# Substitutions in a minibinder against a DsbA family protein

The target is a DsbA family protein from Streptomycetaceae.

Target sequence: MAVRITAAATAATTAAAVLVMLSLTACDPLSSVTTDSDAKATPSSTASATGGPALSDPAVLASIPAKMGSDGTTIIVGQESAKNTVQVYEDLRCPICKSFESASGATLAALAKSGKVKIEYTLASFLDGNLGGGGSKRAANALRASVEQGKFVPYHEALYANQPEESNDGFTADFLLSIAGKVDGLRTTAFETAVKKGTYDSFVQASEKAFLNSGASGTPYVKINGKAVSGDDAAKLHDATQFAALLKEYGVS

Starting minibinder: DQFAGRILVSFTGSVLDEDDEPVPRARLALVDADDDVLAFFLSDNNGEFFYLYYLKPGQKVAIEAI

Structure prediction before any mutation:
């Protein structure tokens, strides 16, 4: 069946305008959008979005509880009784997920530590199907295994901080274990076995199915108190100050 | 900074079949001028999409259904 794509592109965080619309219909369902941009690049701030020195410490991050949700498809960070919920759908191979975590992950971790927010992570692995390889699945299995060691939060941060190139399928078992070595107490025999054997592959499949059923267009996909962050608000995920303001707009105080 | 010199660009739109009906959950790729895939995403349950990606100013891209 032939499909047509109508599309627009705009600069989301700069004064630059990127605007090209092109819809093509073919027997093979291909459509093209050409963007031309005369943008002045604004230099990025060098400030880390870690939320302060205490939250850059892996031991402090490890003090934030994480457990499996009763649905079998989420990992809940913080107190399950927290008044506010931030749902985060991520694929570990996605560079835009790294951008979100680099800018805003420390804000979420601080809110989870304080008891204001619980974070519900759903780990997608759809990029393995699209790019080939298995790195997203292996990373999701390793993150699930880290829950049993009480080290999900520092390991999740460390994996994104050391994210391989998306196309290179760099989340190998050896790489995952190497990064786990940076998290004190994570590399137990049980953890190493789970990473090497894919012990939590059924969780990985269930989480991917939950992502595909979420209605998300891709990762990261974020809901704050049940409301999807979309449109112009989605760009605010990628700036620590704007993300803090967005959380307040969505009812997190 | 792997995003230095790039701008964050939003992509919005719709996927329609030959009868102008929305195509939900269509698999989409953002490709560069050399036909290399930069990113993958999906249309939503209404056949619409919203996606963000970092691009160099003046970079030519296309969106393809796959």
């Amino acid at each position: 069946m032939a499909v047509r794509i109508t599309a627009a592109a705009t600069a989301a965080t700069t004064a630059a305008a990127v605007l090209v619309m092109l819809s093509l219909t073919a027997c093979d369902p291909l459509s093209s959008v050409t963007t031309d941009s005369d943008a002045k690049a604004t230099p990025s701030s060098t400030a880390s979005a870690t939320g302060g020195p205490a939250l850059s410490d892996p031991a402090v991050l490890a003090s934030i509880p994480a457990k499996m949700g009763s649905d079998g498809t989420t990992i809940i960070v913080g107190q399950e009784s927290a008044k506010n919920t931030v749902q985060v759908y991520e694929d570990l191979r996605c560079p835009i997920c790294k951008s979100f975590e680099s800018a805003s992950g420390a804000t979420l971790a601080a809110l989870a530590k304080s008891g204001k927010v619980k974070i519900e992570y759903t780990l997608a692995s759809f990029l393995d199907g699209n790019l080939g390889g298995g790195g997203s699945k292996r990373a999701a299995n390793a993150l699930r295994a880290s829950v049993e060691q009480g080290k999900f939060v520092p390991y999740h941060e460390a994996l994104y901080a050391n994210q391989p190139e998306e196309s290179n399928d760099g989340f190998t078992a050896d790489f995952l274990l190497s990064i786990a070595g940076k998290v004190d107490g994570l590399r137990t025999t049980a953890f190493e076995t789970a990473v090497k054997k894919g012990t939590y592959d059924s969780f990985v499949q269930a989480s991917e199915k939950a992502f595909l059923n979420s209605g998300a267009s891709g990762t990261p996909y974020v809901k704050i108190n049940g409301k999807a962050v979309s449109g112009d608000d989605a760009a605010k995920l990628h700036d620590a100050t704007q993300f803090a303001a967005l959380l307040k707009e969505y009812g997190v105080s | 900074d792997q995003f230095a010199g790039r701008i964050l660009v939003s992509f919005t739109g719709s996927v329609l079949d030959e009868d102008d009906e929305p195509v939900p959950r269509a698999r989409l790729a953002l490709v560069d001028a050399d036909d290399d895939v930069l990113a993958f995403f999906l249309s939503d349950n209404n056949g619409e999409f919203f996606y963000l990606y970092y691009l160099k100013p003046g970079q030519k891209v296309a969106i393809e259904a796959i």

All structures and binding effects described here come from computation, not from measurement.

## I to E at position 7

Predicted affinity holds about level with I to E at position 7, in the binder's first strand. The isoleucine lies against target V18 and A39, whereas the glutamate meets A41 and T42 and hydrogen-bonds to the T42 backbone. Binder P57 also reaches target A41. The old and new contacts seem to be an even trade, and the starting design stays.

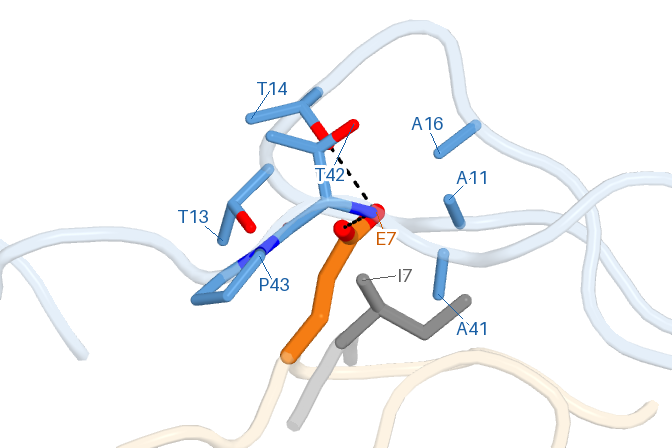
I to E at position 7 near target A41 and T42, with the old side chain gray, the new one orange and target residues blue. Dashes in these pictures mark polar contacts in a single prediction; a bond that most other predictions lack is treated as absent in the text.

## I to R at position 63

With I to R at position 63, predicted affinity falls. The isoleucine, in the binder's fifth strand, rests on target I5, and the mutant cannot be placed reliably on the target. A charged side chain is probably a poor substitute in this hydrophobic pairing.

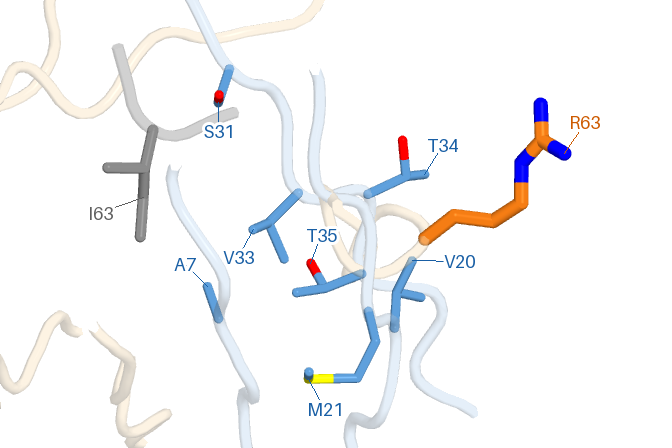
I to R at position 63, laid onto the earlier design's pose, near target A7, V20 and V33.

## Q to W at position 2, G to Q at position 13

Combining Q to W at position 2 with G to Q at position 13 has a negative predicted effect. Binder Q2, in a loop, only grazes target P95 and K98, as first-strand G13 does target T6 and A7. Both substitutions add bulk, but the mutant's binding mode is uncertain and neither can be singled out.

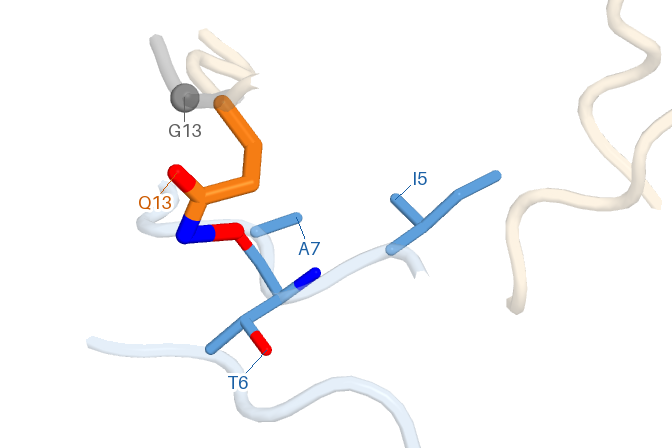
G to Q at position 13, with target I5, T6 and A7.

## E to D at position 64

The mutant with E to D at position 64 is roughly tied by the score. The fifth-strand glutamate touches target L30, and aspartate keeps its charge on a shorter side chain. No dependable pose emerges, so the tie says little about that contact. The starting design is retained.

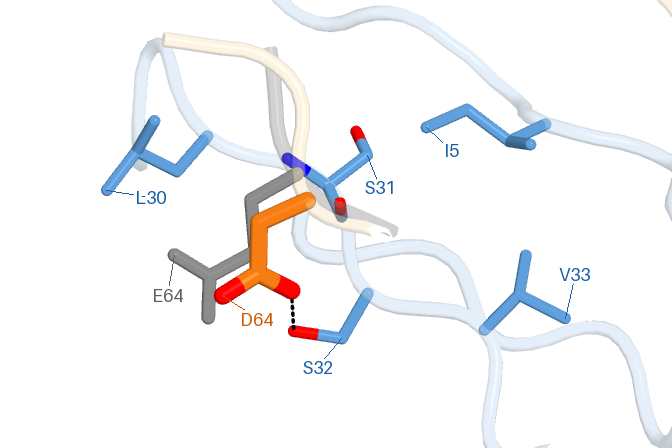
E to D at position 64, with target L30, S31 and S32.

## T to S at position 12

Predicted affinity rises with T to S at position 12. Both residues pair the binder's first strand with target A8 through backbone hydrogen bonding, which does not need threonine's methyl group. Elsewhere, binder Y51 gains a hydrogen bond to the backbone of target T219, while binder F3 loses touch with target S99. The local contacts do not explain the gain, which may be indirect. This becomes the best design so far.

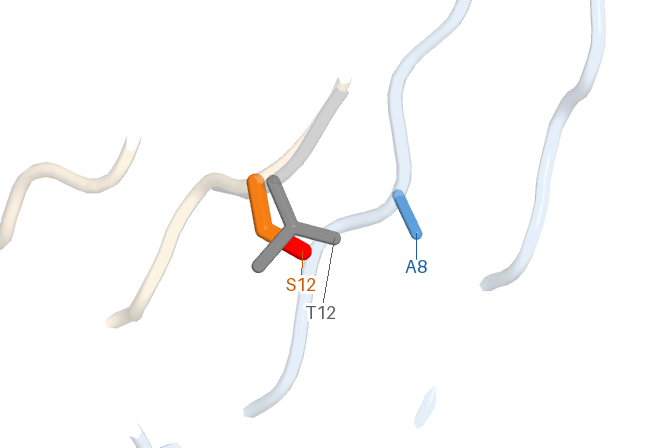
T to S at position 12, with target A8.

## R to Y at position 25

Changing R to Y at position 25 gives a mutant that is inferior by the score. From the binder's second strand, the arginine lies against target G215 and hydrogen-bonds to the backbone of L212 and A216. Arginine is flexible and rich in donors for backbone carbonyls, a role that a stiff tyrosine probably cannot fill. The mutant has no trustworthy pose to confirm this.

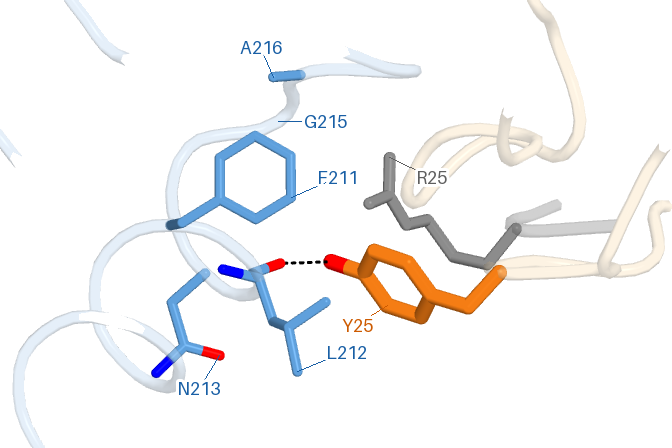
R to Y at position 25, with target L212, G215 and A216.

## F to L at position 40, K to E at position 60

The predicted effect of F to L at position 40 with K to E at position 60 is negative. Binder F40, in the third strand, covers target L127, N130 and L131, and loop residue K60 touches target D36. Leucine offers less hydrophobic surface, and glutamate could put like charges together. Either might hurt, and the mutant's placement is too uncertain to tell.

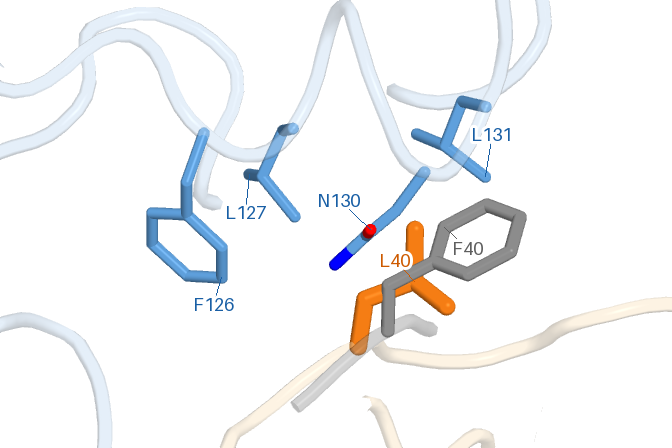
F to L at position 40, with target L127, N130 and L131.

## L to F at position 42

With L to F at position 42, predicted affinity rises sharply. The third-strand leucine touches target S217 and holds it through backbone hydrogen bonds. Phenylalanine keeps all of this and also reaches target F126 and F211. The larger ring likely fills an aromatic patch that leucine leaves uncovered, adding hydrophobic burial without disturbing the backbone pairing. F42 joins S12 in the best design so far.

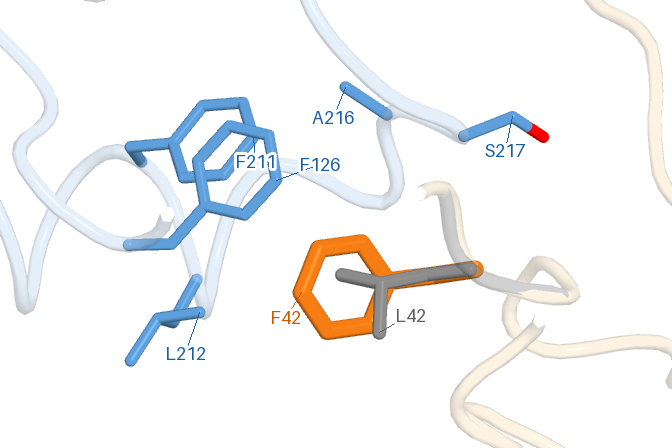
L to F at position 42, with target F126, F211 and S217.

## F to H at position 50, Y to H at position 54

Together, F to H at position 50 and Y to H at position 54 have a strongly negative predicted effect. Both sit in the binder's fourth strand. F50 lies against target G231 and A234, with a backbone hydrogen bond to S217. Y54 covers target I96 and S99 and hydrogen-bonds to the latter. Smaller, more polar histidines plausibly serve these surfaces poorly, but the mutant's pose is unresolved and the two effects cannot be separated.

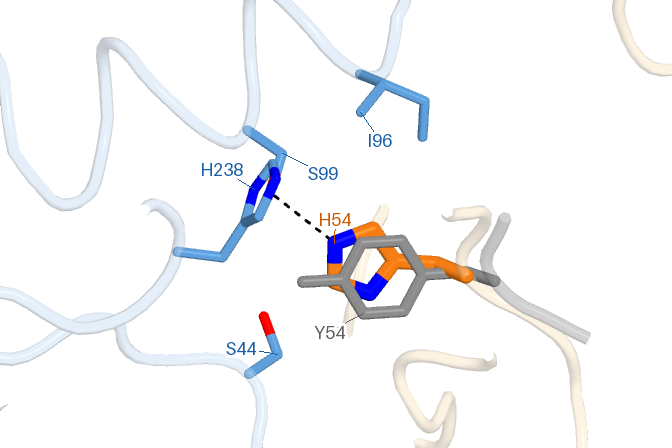
Y to H at position 54, with target I96 and S99.

## A to F at position 62

Predicted affinity barely moves with A to F at position 62. The fifth-strand alanine just brushes target S31 and V33, while phenylalanine settles against L30, S31 and S32. Binder L8 also picks up target T13. This partly polar stretch may offer a ring little reward, and the substitution is not kept.

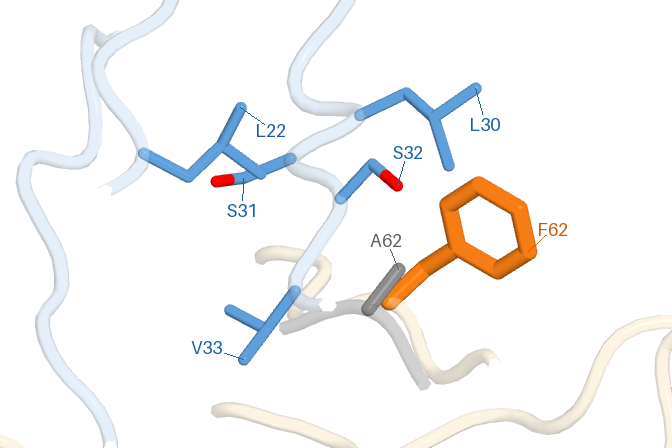
A to F at position 62, with target L30, S31 and S32.

## A to V at position 65

A to V at position 65 is about even by the score. In the same strand, the alanine is only just within reach of target V3 and I5. Valine sits against both and against A26. The chemistry matches, yet the extra contact brings no clear predicted benefit, so alanine stays.

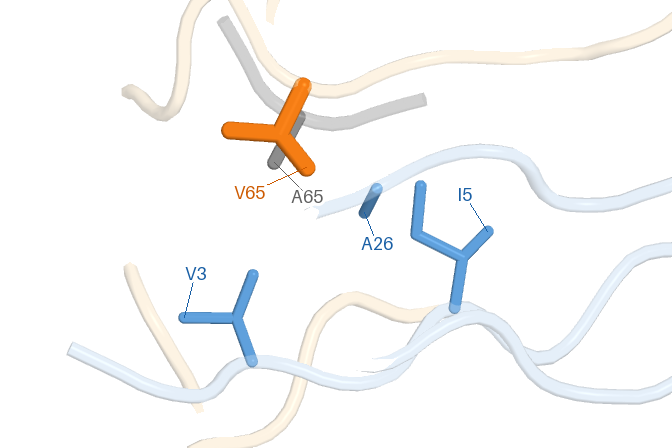
A to V at position 65, with target V3, I5 and A26.

## L to F at position 28

Substituting L to F at position 28 makes predicted affinity fall. The second-strand leucine skims target I5, and phenylalanine makes fuller contact. However, the pose shifts, and binder V15, E18 and R25 lose their respective contacts with target V3, A2 and G215. The ring seems to fit only at the expense of other parts of the interface.

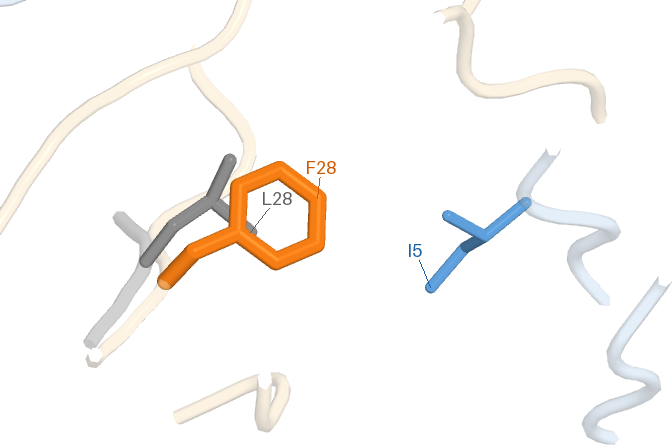
L to F at position 28, with target I5.

## K to R at position 56, I to K at position 63

The mutant carrying K to R at position 56 and I to K at position 63 is far inferior by the score. Binder K56, in a loop, hardly meets target T35, while I63 rests on target I5. No reliable complex is predicted. Given the earlier result with arginine at 63, a charge replacing that isoleucine is the likelier cause, though R56 may contribute.

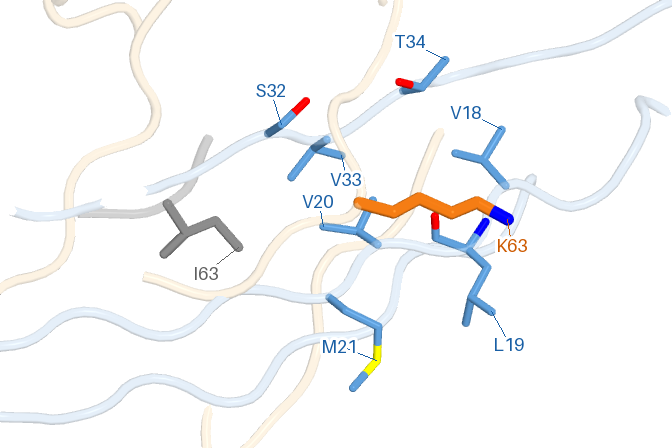
I to K at position 63, laid onto the earlier design's pose, near target V20, M21 and V33.

## F to W at position 40, N to S at position 45

Pairing F to W at position 40 with N to S at position 45 has a negative predicted effect. Tryptophan keeps phenylalanine's contacts with target L127 and N130 but loses L131. In a binder loop, N45 grazes target G215, and serine makes no lasting contact. Phenylalanine may fit position 40 better than either a smaller or a larger residue, although neither alternative is tested alone.

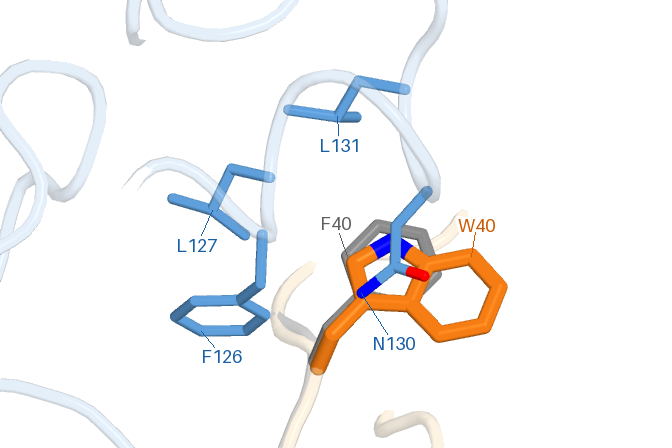
F to W at position 40, with target L127, N130 and L131.

## I to E at position 7, L to V at position 52

Predicted affinity rises steeply when I to E at position 7 accompanies L to V at position 52. Here binder I7 barely reaches target S37, while glutamate lies against A41. In the fourth strand, valine keeps leucine's contact with target A234 and adds H238. Binder F3 gains target I96, F50 trades target G231 for S217 and S230, and binder S10 loses a hydrogen bond to the backbone of target T10.

A compact, strand-favoring valine may let the sheet sit closer. Glutamate at 7 is neutral on its own in the starting design, which points toward valine, but the two may cooperate here. Both enter the best design so far.

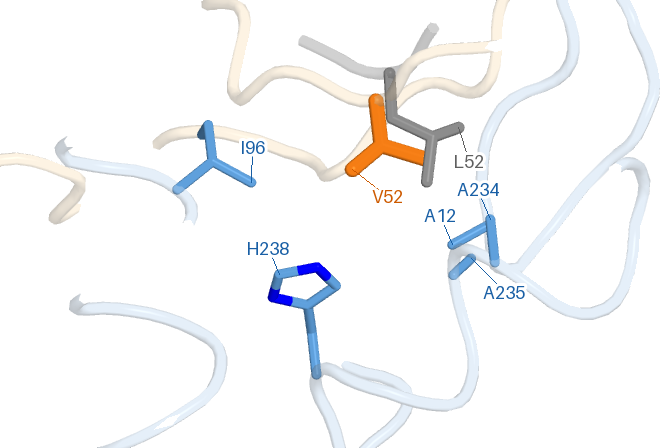
L to V at position 52, with target A234 and H238.

## E to R at position 7, F to Y at position 42

With E to R at position 7 and F to Y at position 42, the mutant is inferior by the score. Arginine keeps target A41 and adds T13. Tyrosine preserves phenylalanine's hold on target F126 and S217, backbone bonds included, but loses F211 and L212. Binder R25, F50 and K60 also lose packing against target G215, S217 and T34, respectively. The hydroxyl may be unwelcome in the hydrophobic patch, though the charge reversal at 7 could also matter.

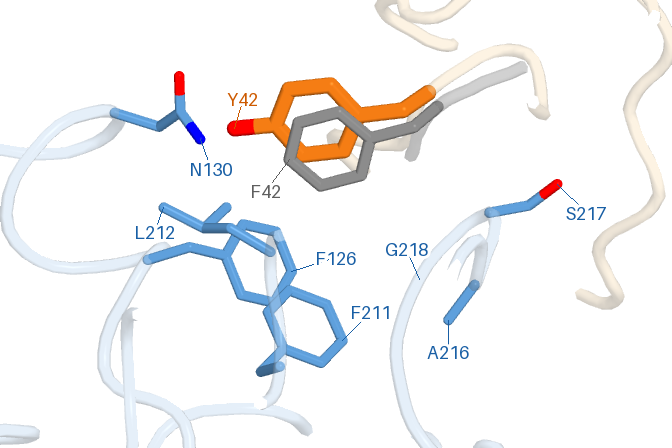
F to Y at position 42, with target F126, F211, L212 and S217.

## L to N at position 8, L to A at position 16

Predicted affinity falls heavily with L to N at position 8 and L to A at position 16. These first-strand leucines form backbone hydrogen bonds with target A12 and R4, respectively, and L8 also nestles against target A12, A235 and H238. The mutant's position on the target is unclear. Lost hydrophobic packing or a less stable strand could be responsible, and either substitution may play a part.

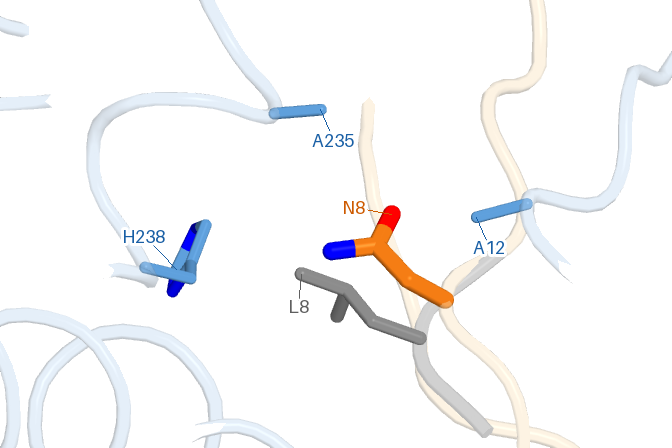
L to N at position 8, with target A12, A235 and H238.

## E to K at position 18

The predicted effect of E to K at position 18 is about neutral. The loop glutamate touches target A2, which lysine barely reaches, and binder F50 loses its backbone hydrogen bond to target S217. Charge seems to matter little at this position, and glutamate stays.

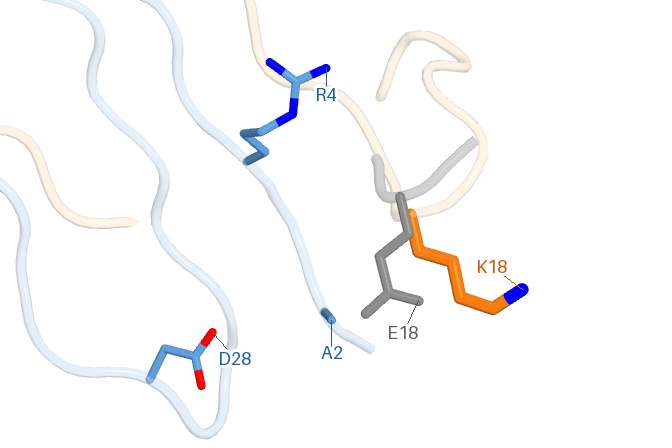
E to K at position 18, with target A2 and R4.

## What this target wants from a binder

The best design overall carries I to E at position 7, T to S at position 12, L to F at position 42 and L to V at position 52. It is far superior to the start by the score, and its interface is predicted with confidence.

Final sequence: DQFAGRELVSFSGSVLDEDDEPVPRARLALVDADDDVLAFFFSDNNGEFFYVYYLKPGQKVAIEAI

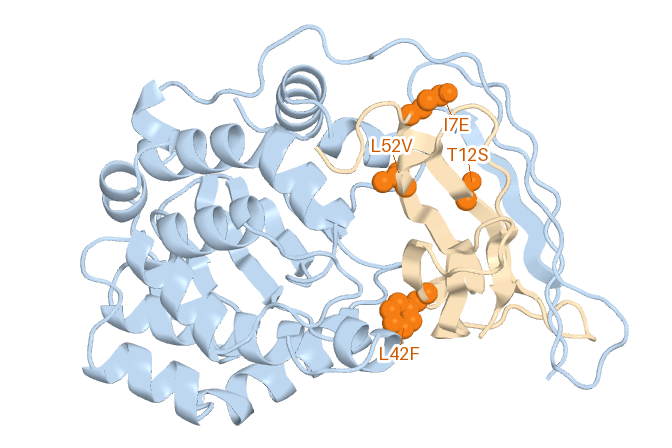
The final complex, with the target pale blue, the binder pale orange and the side chains that differ from the start as orange spheres.

The predictions favor a binder whose first strand pairs with the target's backbone from R4 to A12, with serine preferred over threonine at binder position 12. The clearest side-chain preference is phenylalanine at 42, against target F126, F211 and L212 and anchored by backbone bonds to S217. Nearby, the models favor arginine at 25 for the target backbone around A216, and isoleucine at 63 for target I5.

Paired substitutions give less certain support to the binder's F40 on target L127 and L131, F50 near A234, Y54 on I96 and S99, and leucines at 8 and 16. They also support a compact V52 against target A234 and H238, alongside E7.

The predictions argue against positive charge at 63, tyrosine at 25 and phenylalanine at 28, and more tentatively against polar groups at 8, 42 and 50 or histidine at 54. Extra bulk at 62 or 65 adds contact without a clear predicted gain, so a larger side chain is favored only where it meets a matching surface and leaves the other contacts intact.